Target, bacterial tRNA pseudouridine synthase A: MDKENIALVISYDGTQFRGWQAQKKPPVRTVESVLVPAIEKVANHSIELMCAGRTDAGVHARNQVVNFITTAKRSDYSWIRGINTNLPDDCAITEVRRMPLDFHARYSAKGRYYQYVIANLPYRSVMDRFYTTHINYPLDVVAMQQAANDLIGEHDFNAYRSSECQAPTSIREIFDIRLRQQGAYIYIDVHGNAFLHHMVRNIVGVLLKVGSGKAPVTYAKSVLESLDRKQGGITAPASGLFLDHIDY

Starting design, a 70-residue minibinder: SYKEMLEAVEDAHLELVKEMVKFEYGEAKDLKIDSQEDALELQKAFKKTWKQLIKLMRFLKKQVEKEENQ

The predicted pose of the binder on its target:
């Protein structure tokens, strides 16, 4: 039987999802839980879905990547149209790629690119409230960038993971963190090899403390070196976080 | 045959990747790891094994192509 390796690029609004991973006890609405049945309806057999980067509850994706192995023969149009017809309106397939059989969405990836979006306004940001994090006090973006620079490179990020993170290793590499301000919006772009549970959101929480003036620019480095999850700031809300794309 | 060997190696590759995913997410429930150093050593061993399986799969694919062209 001829096998194909089908990769899908997907976009989803995370607001009404309880994260990526399907759960059984209790079953909750997750991206995997809506996506796998939609793929299986087109493939007409069960599949095993590989994912480049799981996302937390409420976190969005612009260009998440998944792949699966199938014996089903479908055109690109049939995969895209057939899967999308069976998806809710907050999740969509945007591209199909045919990959070598040794391609794996997670292990072939060289990096992940996240963007965090802050609406820095004295009043609530009503129209984009599900796609930003509102901060109603002034932020010193230059200080935040200085603090972020200390996180670039390969480090033990134990202090930046959630207390619930069960990963056996906490060594990760951040290739770059870049802050930019455009009007009332602050964008934090984080590029790295892989990320721990809540890692980007915990980084943003630390940067917010620096930006508010409540902590010095050295704070992010102090938290990093402590290896102590209790030394960090808050975990920034999921609404501001986007998995932008995966590097292959 | 080379085709049978290729299929066996492809199955092994899929199973290896499943175990690698479980390990990386902390979902290997029966696995006790004493230290981060041991976890890093296991991760390195997984990656090395994965790379060698990929090389073997590519070699076997070439041999199957030769048989099909004869």
């Amino acid at each position: 039987m001829d096998k194909e390796n089908i990769a899908l690029v997907i976009s989803y609004d995370g607001t009404q999802f309880r994260g990526w991973q399907a759960q059984k006890k209790p079953p909750v609405r997750t991206v995997e839980s809506v996506l796998v049945p939609a793929i299986e309806k087109v493939a007409n057999h069960s599949i095993e879905l590989m994912c480049a980067g799981r996302t937390d509850a409420g976190v969005h994706a612009r260009n998440q990547v998944v792949n699966f192995i199938t014996t089903a023969k479908r055109s690109d149009y049939s995969w895209i149209r057939g899967i999308n017809t069976n998806l809710p309106d907050d999740c969509a397939i945007t591209e199909v790629r045919r990959m070598p059989l040794d391609f794996h969405a997670r292990y072939s990836a060289k990096g992940r690119y996240y963007q965090y979006v802050i609406a820095n306004l004295p009043y609530r940001s009503v129209m984009d409230r599900f796609y930003t994090t509102h901060i109603n006090y002034p932020l010193d973006v230059v200080a935040m960038q200085q603090a972020a620079n200390d996180l670039i490179g390969e480090h033990d990020f134990n202090a930046y993971r959630s207390s619930e993170c069960q990963a056996p290793t906490s060594i990760r590499e951040i290739f770059d963190i870049r802050l930019r301000q455009q009007g009332a919006y602050i964008y934090i772009d984080v590029h790295g090899n892989a990320f721990l549970h809540h890692m980007v959101r915990n980084i943003v929480g630390v940067l917010l403390k620096v930006g508010s003036g409540k902590a010095p620019v050295t704070y992010a480095k102090s938290v990093l070196e402590s290896l102590d999850r209790k030394q960090g700031g808050i975990t920034a809300p999921a609404s501001g976080l986007f998995l932008d794309h995966i590097d292959y | 045959s080379y085709k049978e060997m290729l299929e066996a190696v492809e199955d092994a590759h899929l199973e290896l990747v499943k175990e690698m995913v479980k390990f990386e997410y902390g979902e290997a429930k029966d696995l006790k790891i004493d230290s981060q150093e041991d976890a890093l050593e296991l991760q390195k061993a997984f990656k090395k094994t994965w790379k060698q399986l990929i090389k073997l799969m590519r070699f076997l694919k070439k041999q199957v192509e030769k048989e099909e062209n004869q």

The binder meets the target with two helices and the loop between them. Helix 1 lies against target H104, R106 and Y107 and also reaches target E48 and R54. Helix 2 runs from the target's P168–I171 segment to target D102. The structures and binding effects described here come from computation, not experiment.

E24K is predicted to impair binding relative to the starting design. Binder E24, in helix 1, forms a salt bridge with target R106 and a hydrogen bond with target Y107. The lysine variant has no reliable pose, possibly because it brings positive charge next to the arginine.

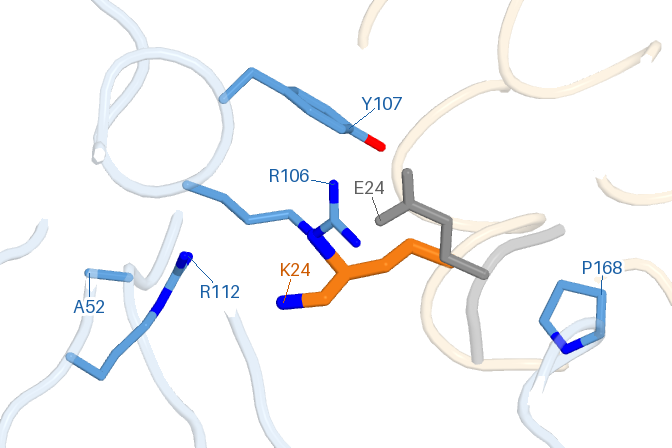
E24K near target R106 and Y107, with the old side chain gray, the new one orange and target residues blue. The close-ups each come from a single predicted structure, whose polar contacts are dashed; the text goes by what most predictions agree on, which may be fewer bonds.

G26Q, in the loop, is also predicted to impair binding. Binder G26 only grazes target Q166, A167 and P168, and the variant's placement is uncertain. The loop may need glycine's small size or backbone flexibility.

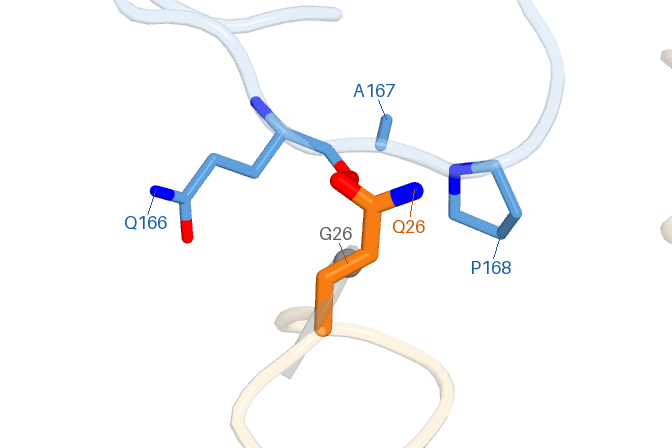
G26Q with target Q166, A167 and P168.

For V17P+Q36K+W50R, the prediction is impaired binding. Binder V17 and W50 both rest against target Y107, while binder Q36 hydrogen-bonds to target D156 and S170. Proline may distort helix 1, but no dependable pose emerges and the three effects cannot be separated.

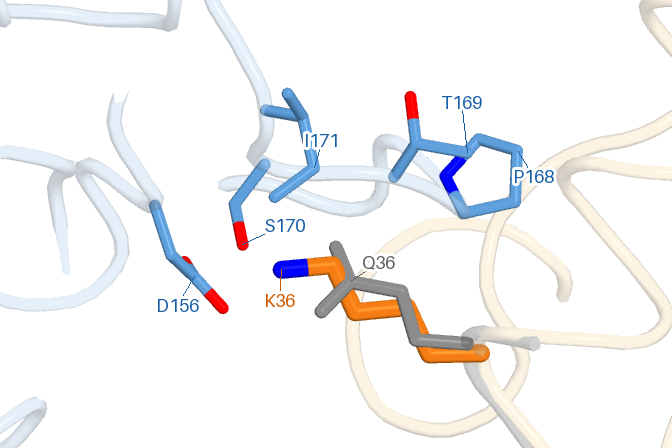
Q36K overlaid on the earlier design's pose, with target D156, S170 and I171.

Q36H, in helix 2, is predicted to impair binding. Its new contacts are unresolved, but a rigid histidine ring may be unable to reproduce glutamine's hydrogen bonds to target D156 and to the side chain and backbone of target S170.

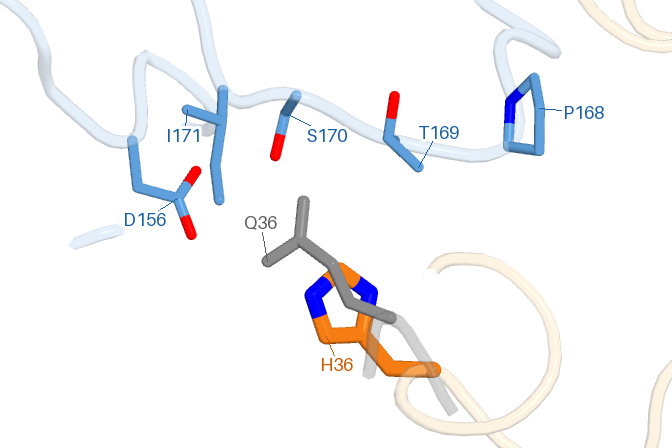
Q36H beside target D156, S170 and I171.

E24D is predicted to improve binding greatly and becomes the running best. Aspartate keeps the salt bridge to target R106 and the hydrogen bond to target Y107, and now also packs against the arginine. Binder Q43 gains a hydrogen bond to target T169. Taken with E24K, this suggests that negative charge suits the position and that a shorter side chain fits more snugly.

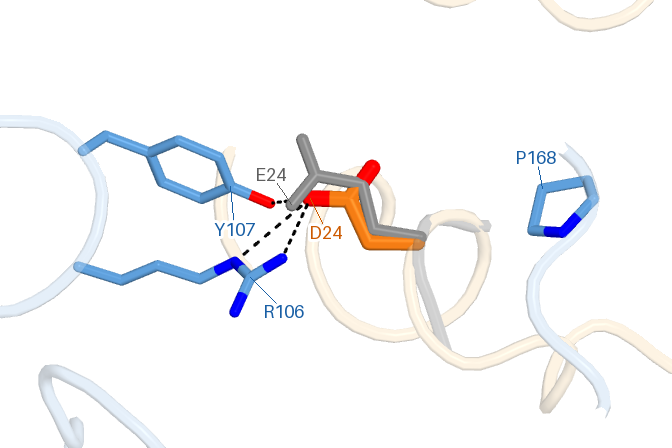
E24D with target R106, Y107 and P168.

Added to the running best, E27Y+Q36T+R58V is predicted to impair binding severely. It removes the charges that pair binder E27 with target R54 and binder R58 with target D102, and shortens the hydrogen-bonding side chain at position 36. The variant cannot be placed reliably, and each substitution's share of the loss is unknown.

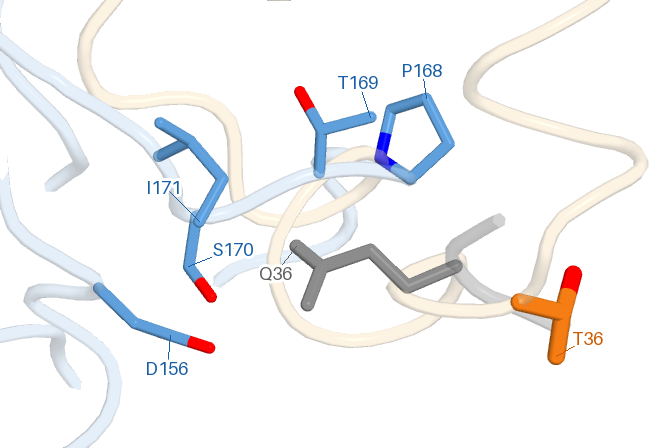
Q36T overlaid on the earlier design's pose, with target D156 and P168–I171.

R58Y leaves predicted binding essentially unchanged and is not kept. Binder R58, in helix 2, forms a salt bridge with target D102, whereas tyrosine makes no lasting contact. That salt bridge therefore appears dispensable.

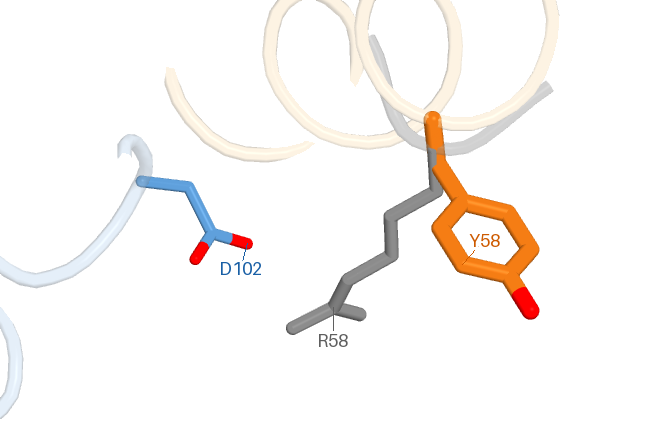
R58Y beside target D102.

D24E+K29G+L40E is predicted to impair binding sharply, and its pose is uncertain. Reversing E24D could alone account for a large loss. In addition, L40E puts a charge where leucine lies against target T169 and I171, while K29G alters a loop residue with no stable target contact.

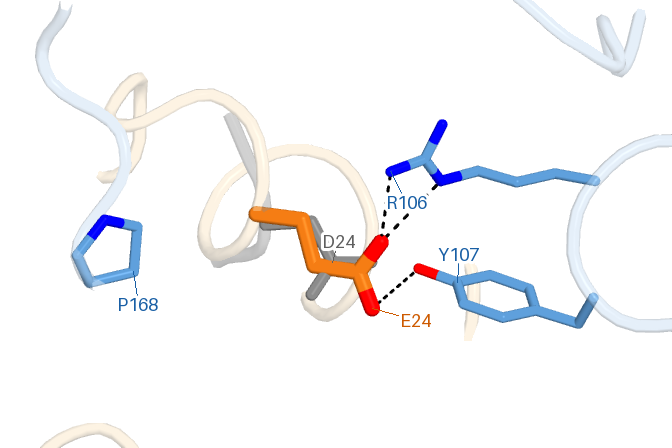
D24E with target R106, Y107 and P168.

With G26K, a large impairment of binding is predicted. Glycine's glancing contact with target Q166–P168 again gives way to an ill-defined complex. Since neutral glutamine is also unfavorable, size or loop geometry is a likelier cause than charge alone.

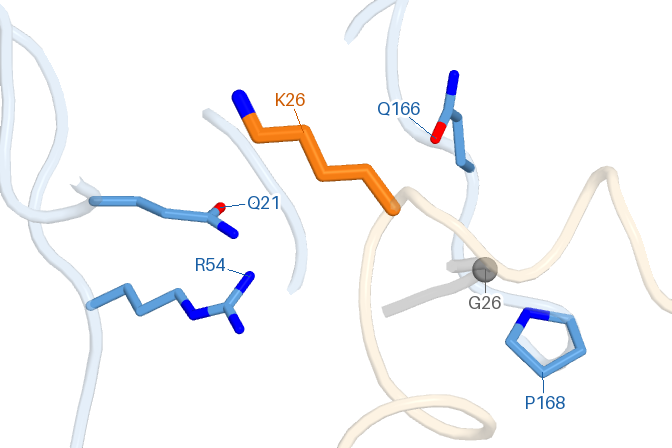
G26K overlaid on the earlier design's pose, with target Q21, R54, Q166 and P168.

Y25R, in helix 1, is predicted to impair binding strongly. Tyrosine lies against target R54 and R106 and hydrogen-bonds to the latter. Arginine still touches target R54, but its positive charge sits close to both arginines and probably repels them. Binder E27 also loses its hydrogen bond to target Q21.

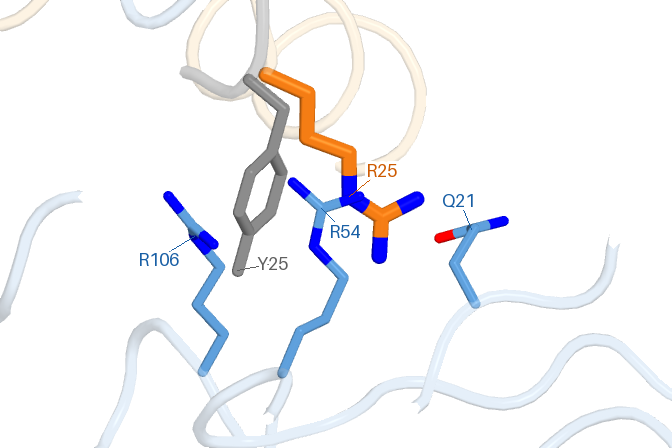
Y25R with target Q21, R54 and R106.

L40Y is predicted to impair binding. The helix 2 leucine packs against target T169 and I171, whereas tyrosine merely brushes the threonine. The larger, flat ring seems to fit this surface less well than a branched aliphatic chain.

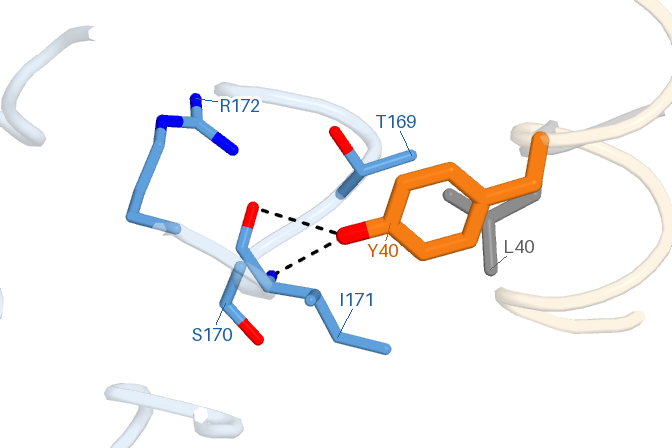
L40Y alongside target T169–R172.

Y25D is predicted to improve binding and joins E24D in the running best. Aspartate trades tyrosine's packing and hydrogen bond for salt bridges with target R54 and R106. Elsewhere, binder D11 loses a salt bridge to target K3, and binder K18 and D24 no longer pack against target E48 and R106, respectively. The contrast with Y25R points to charge complementarity as the source of the gain.

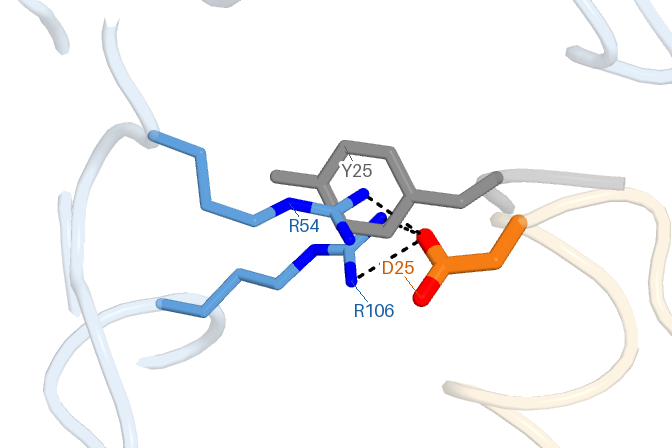
Y25D with target R54 and R106.

For K18L, in helix 1, impaired binding is predicted. Lysine in the running best and leucine in the variant both make only marginal contact with target E48, so the contacts do not explain the result.

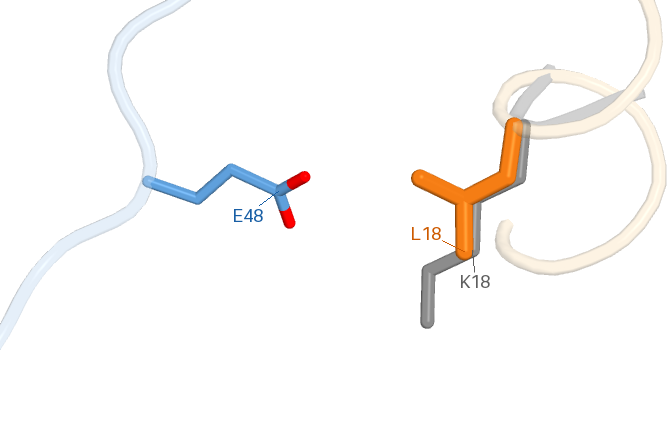
K18L beside target E48.

E19K+V21E+W50R is predicted to improve binding, and all three substitutions are carried forward. Binder E21 keeps valine's packing and backbone hydrogen bond with target Y107 and adds a hydrogen bond to target H104. Binder R50, like tryptophan, lies against target Y107, but also hydrogen-bonds to target S108 and the backbone of target D102 and Y107. Position 19 makes no persistent contact before or after. Elsewhere, binder H13 and M57 settle against target D102, and binder K18 gains a salt bridge to target E48. Adding polar contacts while preserving packing plausibly explains the gain, although no substitution can be credited individually.

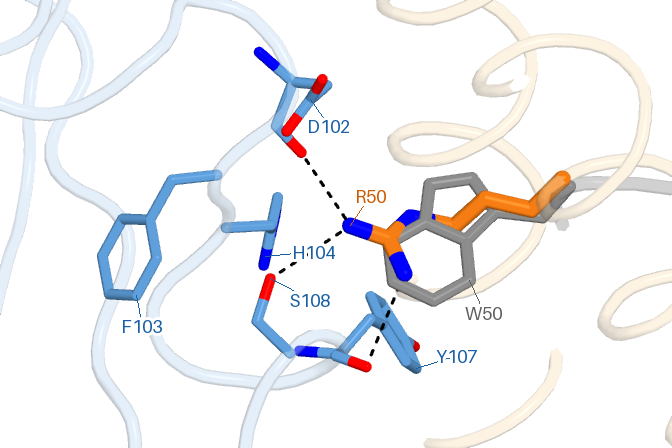
W50R with target D102, H104, Y107 and S108.

I54N, in helix 2, is predicted to impair binding. Both side chains pack against target D102, but with asparagine, binder H13 loses its contact with that residue and binder R50 loses its hydrogen bond to the backbone of target Y107. Isoleucine may help hold these binder side chains in place.

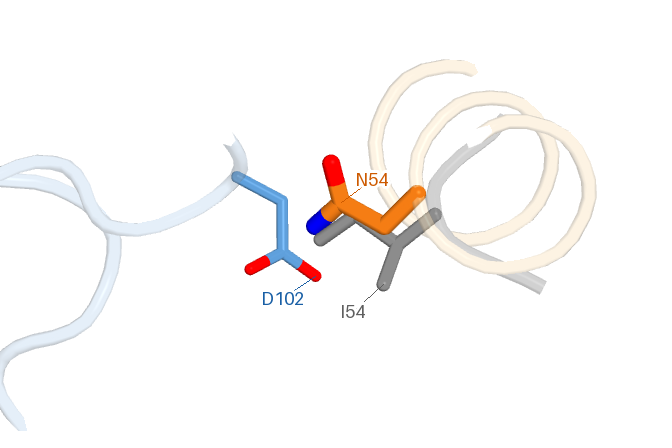
I54N beside target D102.

The best design overall carries E19K+V21E+E24D+Y25D+W50R. It is predicted to bind far better than the starting design, with a confidently modelled interface.

Final design: SYKEMLEAVEDAHLELVKKMEKFDDGEAKDLKIDSQEDALELQKAFKKTRKQLIKLMRFLKKQVEKEENQ

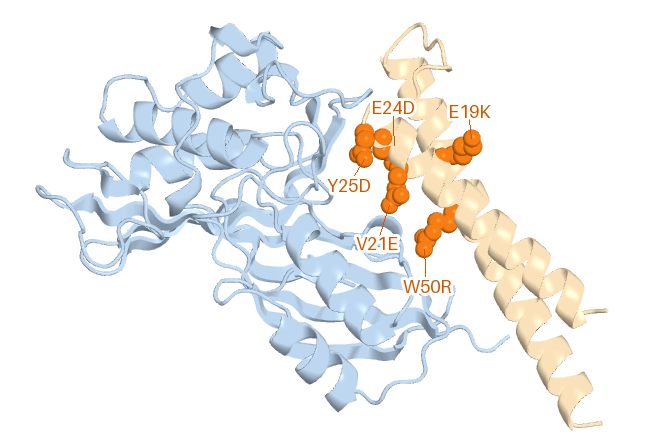
The final complex, with the target pale blue, the binder pale orange and side chains that differ from the start as orange spheres.

Against this target, the predictions favor short acidic side chains at binder positions 24 and 25. In the final model, binder D24 hydrogen-bonds to target Y107, and binder D25 bridges target R54 and R106. They also favor surrounding target Y107 with binder V17, M20, E21 and R50. The last two combine packing with hydrogen bonding, although their support comes only from a combined variant.

Along target P168–I171, binder F23, A39 and Q43 contribute packing, and the predictions prefer a hydrogen-bonding glutamine at position 36 and an aliphatic leucine at 40. They also prefer glycine at 26, lysine at 18 facing target E48, and hydrophobic isoleucine at 54, while position 58 tolerates tyrosine. They disfavor positive charge at 24 or 25, long side chains at 26, aromatic rings at 36 or 40, leucine at 18 and asparagine at 54.